# Shaping a minibinder for Amblyomma putative secreted protein 94

The starting design is an 80-residue minibinder that lays a strand and a helix against its target, putative secreted protein 94 from Amblyomma ticks.

Target sequence: MLLFALFAVGVGLCVEGQTTELVKNQTSDKIYNNTLAVVHRRSPLHLLWYSYRLKSNLNLCLMSQFLKRETNGARRTLETNGKDPEQRTKNNITISLTKNPDSPNLKIEGIGGRLHGKWNDEHDVSYSTKNCFVLEAVIAPHKKPYCVVWGSRDAKERCFWKAKQSCESGTKVNLAQCADEKKNSKKQTTELPPNEDTTVPEC

Starting design: MKVVQVVIPVGKDEVIVIRLYFYGDEIYVESEIIKAKDYDPSKPPPFIDGNGKIIIIANPGVADEDKILDIVEKVVEENR

Co-folded model of the target and the binder:
């Protein structure tokens, strides 16, 4: 932030030279292919960043584990991974990607009932890498969209920078406030005798 | 707040100047494109006193956006 921006109302335009966005737009095909690759990952995906205005609608320890690959999407979980195991919830979902000229659409549907918040809906994907993607969660007229970033724990900065450039103000999730992945994914207190190879019946 | 500046040649006579601001767990970024002749490495940017750092990339090859971001993300990891 420029401390002397007060001298020029609406500053940030042409103050110190030719500013530029570091993270530029991608083609819809690139977004689709990268997002599909992330959704196909067998490792857990996490909520990594959110617009502040979405906080009251979100559990900040949201996680998604892989269940089954599908051609244009995947079956995964949508679960909470807070430190208190008694507060955790888990739902099986279907994620479906649809190609569109401007940006792909990502649809989330609950398999066993309505999902918490506004996840049970369609979302535009505005940016993606092999490790993360940006979803536009709410679009208001004449304003930047509200967004979330999903991805692997090892995602780099580029999705966060894109979100900061293009979305309403937000912040990274502090994953240290969440439970460890291996403890949650194994359900250490449950030894299910039938079909241990399937994760769907354990919900 | 720690500031790291990355300077990368782009185009014929231009550089992209990227400033990384490390604030807690957040890393803010600014960038601008200027003429290479206008960049003076002996005059540090505002807020780059004491523990600041300037990294100049002399020859990155083709100034591909993905390559620039790869460089900048590597600098972030090395200075986290």
């Amino acid at each position: 932030m420029l401390l002397f921006a007060l001298f020029a109302v609406g500053v940030g335009l042409c103050v110190e030279g030719q500013t530029t966005e570091l993270v530029k737009n991608q083609t819809s095909d690139k977004i689709y292919n990268n997002t599909l690759a992330v959704v196909h990952r067998r490792s857990p995906l996490h909520l990594l960043w959110y617009s502040y205005r979405l906080k009251s609608n979100l559990n900040l320890c949201l996680m998604s584990q892989f269940l089954k690959r599908e051609t244009n999407g995947a079956r995964r979980t949508l679960e909470t991974n807070g430190k208190d195991p008694e507060q955790r919830t888990k739902n099986n979902i279907t994620i479906s990607l649809t190609k569109n000229p401007d940006s792909p659409n990502l649809k989330i549907e609950g398999i066993g009932g309505r999902l918490h918040g506004k996840w049970n809906d369609e979302h535009d994907v505005s940016y993606s890498t092999k490790n993360c993607f940006v979803l536009e969660a709410v679009i208001a007229p004449h304003k930047k969209p509200y967004c979330v970033v999903w991805g692997s724990r090892d995602a780099k900065e580029r999705c966060f920078w894109k979100a900061k450039q293009s979305c309403e103000s937000g912040t990274k999730v502090n994953l240290a406030q969440c439970a460890d992945e291996k403890k949650n994914s194994k359900k250490q207190t449950t030894e299910l005798p039938p079909n241990e190879d399937t994760t769907v019946p354990e919900c | 707040m720690k500031v790291v500046q990355v300077v990368i040649p782009v185009g014929k006579d231009e550089v992209i100047v990227i400033r990384l601001y490390f604030y807690g767990d957040e890393i803010y970024v600014e960038s601008e494109i200027i003429k290479a002749k206008d960049y003076d490495p002996s005059k540090p940017p505002p807020f780059i006193d004491g523990n600041g750092k300037i990294i100049i990339i002399a020859n990155p090859g083709v100034a591909d956006e993905d390559k620039i971001l790869d460089i900048v993300e590597k600098v972030v990891e090395e200075n986290r």

The interface centres on the target's Trp161, in a helix, and Leu22, in a loop. Binder residues Ile18, Leu20, Val29, Leu69, Val72 and Val76 supply a nonpolar surface for this pair. Around it, binder Asp66, Asp70 and Glu73 form salt bridges with target Arg158, and binder Glu26 pairs with target Lys164. The binder's third strand also makes backbone hydrogen bonds to target Gln18 and Thr20.

All structures here, and all verdicts on whether binding rises, falls or holds, come from computation and not from measurement. Each design is made from the best so far, called the working design, and compared with it.

## R80W

Problem: The binder ends in a loop residue, Arg80. What happens when it becomes tryptophan?

Solution: The design ranks far worse, with no reliable binding pose. Arg80 forms a salt bridge with target Glu157 but also lies near the positive target Lys172. Tryptophan removes both the attraction and the repulsion, so the salt bridge may matter more, or the bulky ring may fit poorly. Arg80 stays.

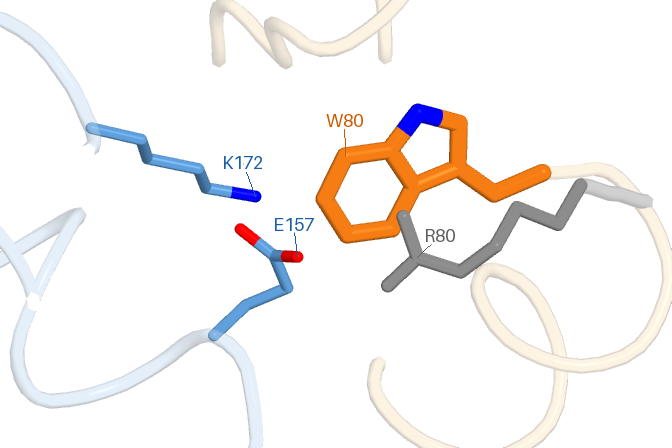
R80W overlaid on the earlier pose, with the old side chain in gray, the new one in orange, and target Glu157 and Lys172 in blue. Dashes in these pictures mark polar contacts in a single prediction; the text goes by what most predictions agree on, which may be fewer bonds.

## E26D+E73Q

Problem: One substitution shortens an acid in the binder's third strand, and the other neutralizes an acid in its helix. How does the pair fare?

Solution: The modelled interface deteriorates sharply, and the pair is dropped. In the working design, Glu26 reaches target Lys164, Thr171 and the Lys172 backbone. Binder Glu73 pairs with target Arg158 and hydrogen-bonds to the backbone of Glu157 and Arg158. Glutamine cannot form that salt bridge, which is a plausible cause, but the variant has no dependable pose and neither substitution is tested alone.

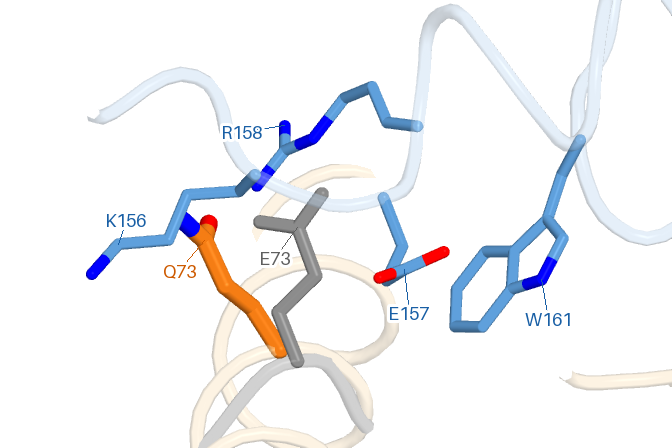
E73Q laid onto the earlier pose beside target Lys156, Glu157, Arg158 and Trp161.

## I27L+R80N

Problem: Suppose Ile27 in the binder's third strand becomes its isomer leucine, while the terminal arginine becomes asparagine. What follows?

Solution: This design is predicted to bind much more weakly and is set aside. Binder Ile27 rests against target Glu157, with backbone hydrogen bonds to target Trp161 and Lys164. Leucine branches differently, and asparagine gives up the salt bridge to Glu157. Losing Arg80 is a shared feature with R80W, but with the variant's placement uncertain, either substitution could be responsible.

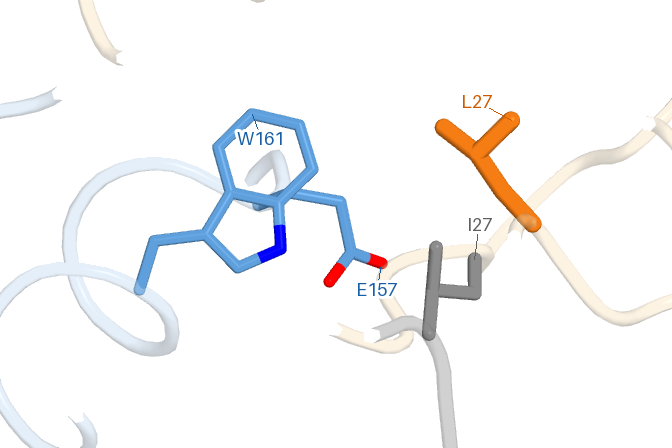
I27L superimposed on the earlier pose, with target Glu157 and Trp161.

## V76L

Problem: What does one extra carbon do at Val76 in the binder's helix?

Solution: It is predicted to be strongly deleterious, leaving no well-defined complex. Val76 lies against target Trp161. Leucine is also nonpolar and generally suits helices, so the likely difficulty is fitting a longer side chain beside the ring. The working design keeps valine.

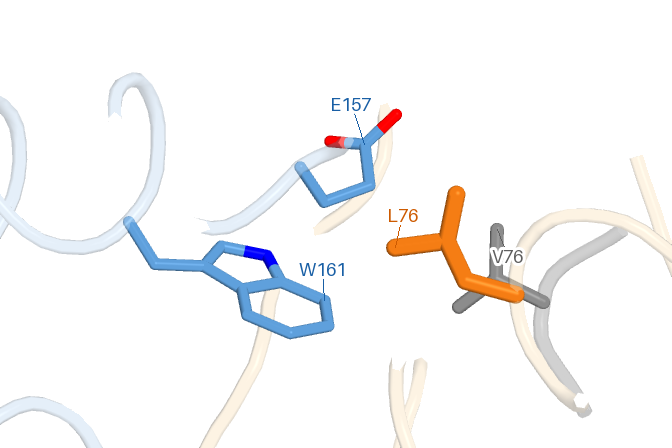
V76L on the earlier pose, next to target Glu157 and Trp161.

## I18M+V76F

Problem: A flexible methionine enters the binder's second strand and an aromatic ring enters its helix. How does this design compare?

Solution: It is a far poorer predicted binder and is not kept. Binder Ile18 and Val76 cover target Leu22 and Trp161 respectively, and the contacts of their replacements cannot be established. Phenylalanine is larger still than leucine, which fits the idea of limited room at position 76, although methionine may also contribute.

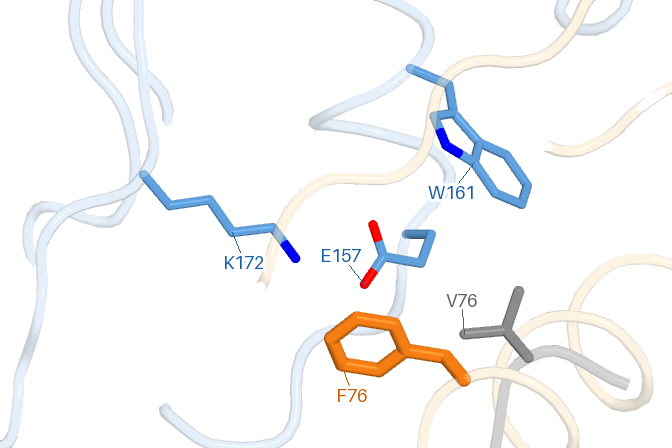
V76F placed on the earlier pose among target Glu157, Trp161 and Lys172.

## I16L+E73M

Problem: What comes of leucine at position 16 in the binder's second strand, together with methionine at helix position 73?

Solution: The pair ranks far worse, and the working design stands. Binder Ile16 only grazes target Thr20 and Leu22, whereas Glu73 nestles against target Lys156, Arg158 and Trp161. Methionine might preserve that packing, but it cannot replace the carboxylate's polar bonds. That makes E73M the likelier cause, though there is no trustworthy pose to check.

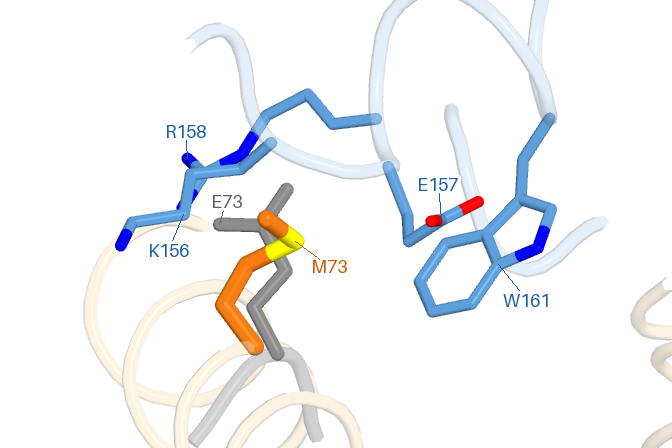
E73M overlaid on the earlier pose, with target Lys156, Glu157, Arg158 and Trp161.

## E32S+D66Q

Problem: Two binder acids, one in the third strand and one in the helix, become neutral polar residues. What is the effect?

Solution: Predicted binding weakens greatly, and neither substitution is retained. Binder Asp66 forms salt bridges with target Lys30 and Arg158, which glutamine cannot reproduce. Binder Glu32 merely brushes the target from Glu16 to Thr20. Asp66 has the more obvious role, but this pair, which finds no clear binding position, cannot show which change matters.

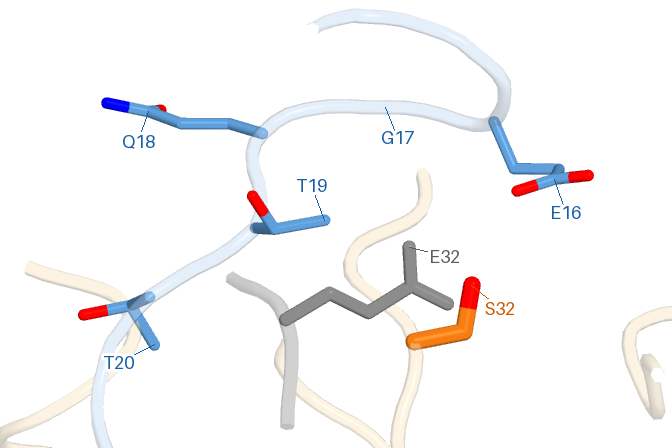
E32S laid onto the earlier pose along target Glu16 through Thr20.

## E73A

Problem: Alanine is small and favors helices. How does it serve in place of binder Glu73?

Solution: The modelled interface deteriorates severely, and no convincing pose remains. A methyl group can supply neither the salt bridge to target Arg158 nor the hydrogen bonds to the nearby target backbone, and it offers less packing surface. This single substitution shows that the working design depends on the Glu73 side chain, which stays.

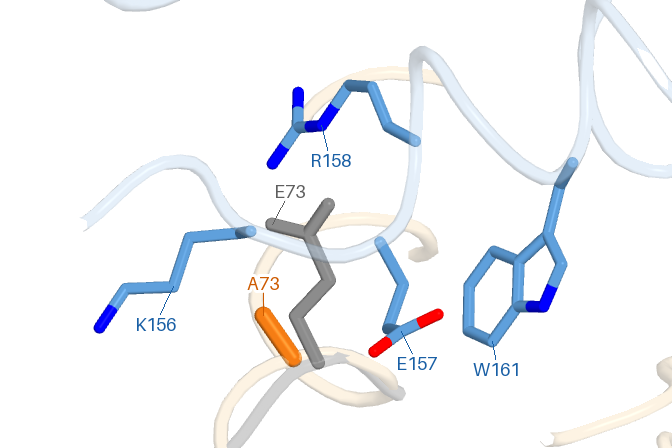
E73A on the earlier pose, facing target Lys156, Glu157, Arg158 and Trp161.

## I27L+L69K

Problem: Leucine at binder position 27 now comes with a lysine in the helix. Where does this design rank?

Solution: It ranks far worse and is discarded, its pose unresolved. Binder Leu69 sits among target Leu22, Arg158 and Trp161. Lysine would put a positive charge in a largely nonpolar spot beside an arginine, which is probably costly. However, I27L may disturb packing against target Glu157 and cannot be cleared of blame.

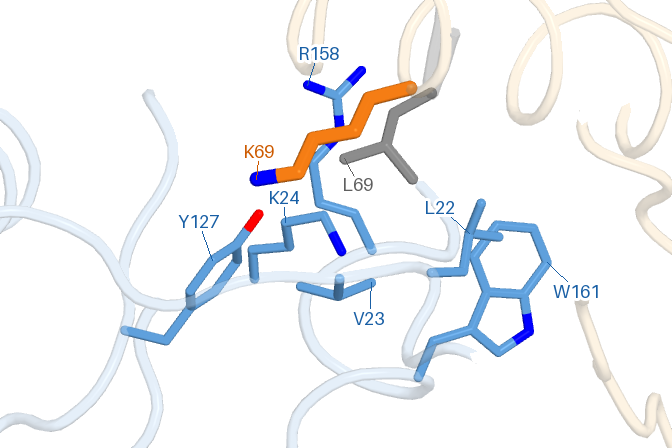
L69K superimposed on the earlier pose, with target residues including Leu22, Tyr127, Arg158 and Trp161.

## V76T

Problem: Threonine has nearly the shape of valine, with a hydroxyl replacing a methyl. What does it do at binder position 76?

Solution: The result is a much poorer predicted binder that cannot be placed reliably. Since size hardly changes, the polar hydroxyl probably suits the contact with target Trp161 badly. Together with the leucine and phenylalanine variants, this suggests a need for a side chain that is both compact and nonpolar. Val76 remains.

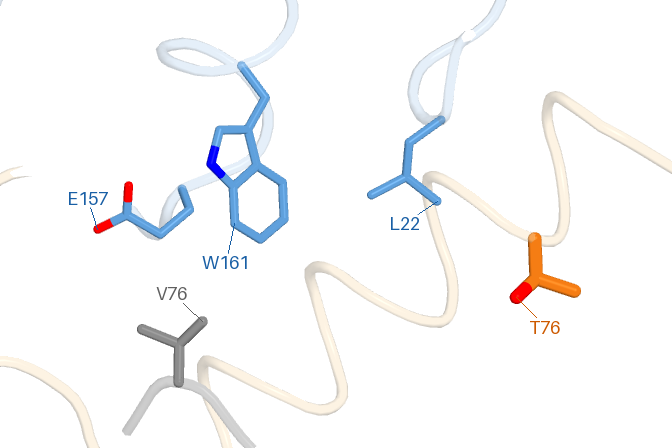
V76T overlaid on the earlier pose near target Leu22, Glu157 and Trp161.

## E32S

Problem: What happens when serine replaces Glu32 in the binder's third strand with no other change?

Solution: The substitution is predicted to be highly deleterious and is rejected. Glu32 has only glancing contact with target Glu16 through Thr20, and the variant has no reliable pose, so the contacts do not explain the loss. Because E32S is enough by itself, the earlier E32S+D66Q result says little about position 66.

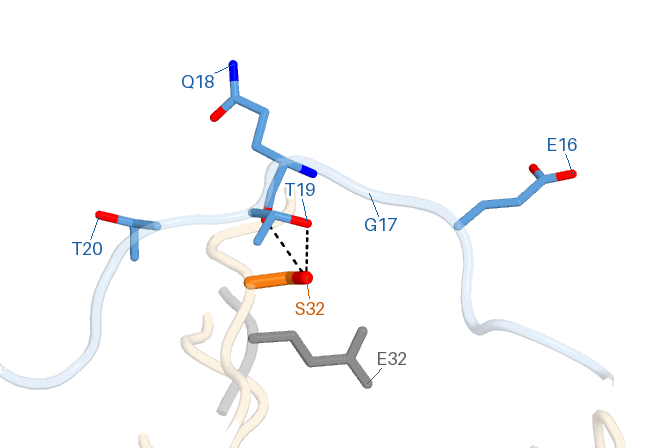
E32S beside target Glu16, Gly17, Gln18, Thr19 and Thr20.

## V29P+D66E

Problem: Proline enters the binder's third strand, and an acid in its helix grows by one carbon. How does the pair fare?

Solution: The modelled interface improves, and this becomes the working design. Binder Pro29 lies against target Leu22 and Trp161 as valine does, and Glu66 keeps the salt bridges to target Lys30 and Arg158. The partners are unchanged, so the reason is uncertain. Proline may hold the backbone in a useful shape, or glutamate may reach the positive charges more easily. Neither can be credited alone.

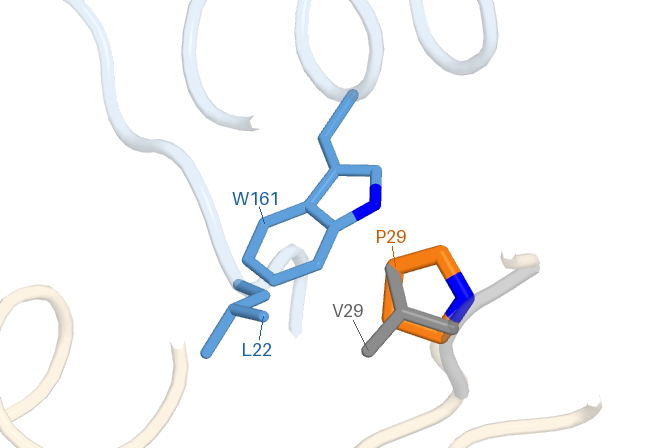
V29P with target Leu22 and Trp161.

## E26D+E73D

Problem: What if binder Glu26 and Glu73 both shorten to aspartate, keeping their charge?

Solution: The pair is predicted to be about neutral and is not carried forward. Binder Asp26 still pairs with target Lys164, while Asp73 pairs with target Arg158 and touches Lys156. The glutamates' other hydrogen bonds and some packing disappear. Binder Ile27 and Tyr28 also lose contacts with target Lys164, as does Pro29 with target Leu22.

The retained salt bridges may therefore matter most, consistent with the losses in every design with an uncharged residue at position 73. Those designs lack V29P+D66E, however, so the comparison is imperfect.

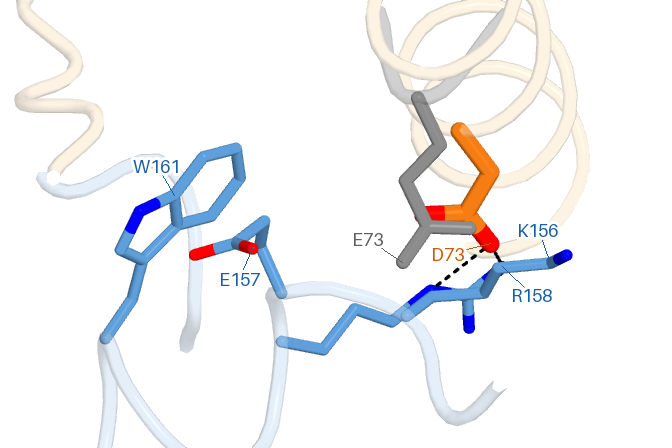
E73D among target Lys156, Glu157, Arg158 and Trp161.

## I34L

Problem: Further along the binder's third strand, Ile34 becomes leucine. What is the effect?

Solution: The design ranks about the same. Neither side chain keeps a lasting contact with the target, which probably explains why moving the branch point matters little. The working design retains Ile34.

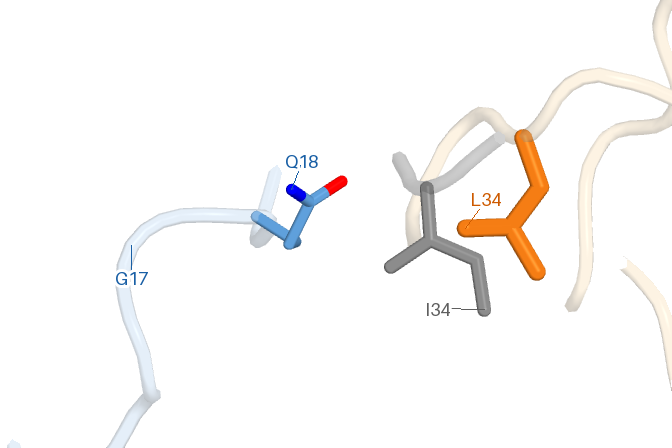
I34L with target Gly17 and Gln18.

## E65D

Problem: What follows from shortening Glu65 in the binder's helix to aspartate?

Solution: The design is predicted to bind more tightly and becomes the working design. Glu65 rests against target Lys24 and hydrogen-bonds to its backbone, whereas Asp65 keeps only the packing. The gain belongs to this substitution, but the contacts do not account for it. One possibility is that a shorter side chain gives up less freedom on binding.

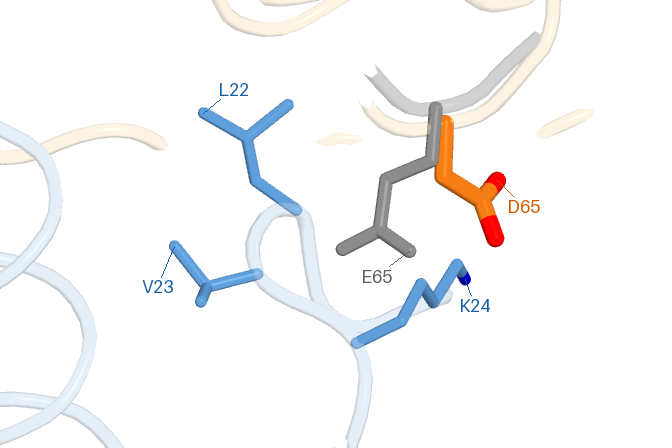
E65D beside target Leu22, Val23 and Lys24.

## What this target wants from a binder

The best design overall carries V29P+E65D+D66E. It ranks far better than the start, and its interface is predicted with confidence.

Final design: MKVVQVVIPVGKDEVIVIRLYFYGDEIYPESEIIKAKDYDPSKPPPFIDGNGKIIIIANPGVADDEKILDIVEKVVEENR

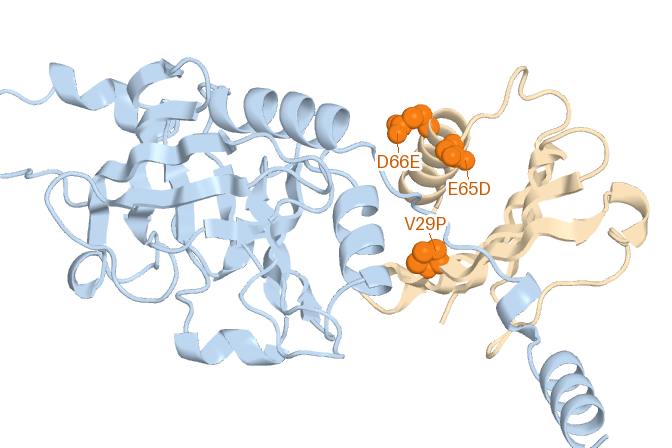
The whole final complex, with the target in pale blue, the binder in pale orange and the side chains that differ from the start as orange spheres.

The predictions favor a closely fitted nonpolar surface over target Leu22 and Trp161, built from binder Ile18, Leu20, Pro29, Leu69, Val72 and Val76. Position 76 appears especially selective, preferring valine to larger or more polar residues. Alongside, binder Asp25, Ile27 and Ser31 hold the target through backbone hydrogen bonds.

Around that core, they favor complementary charges: binder acids at 66, 70 and 73 for target Arg158, an acid at 26 for target Lys164, and Arg80 for target Glu157. Aspartate is tolerated at 26 and 73 together and preferred at 65, while Glu66 is favored in combination with Pro29.

The predictions argue against removing the charge at binder position 73, replacing Arg80 or, less certainly, putting lysine at 69. They also favor keeping Glu32, even though it makes so little contact with the target.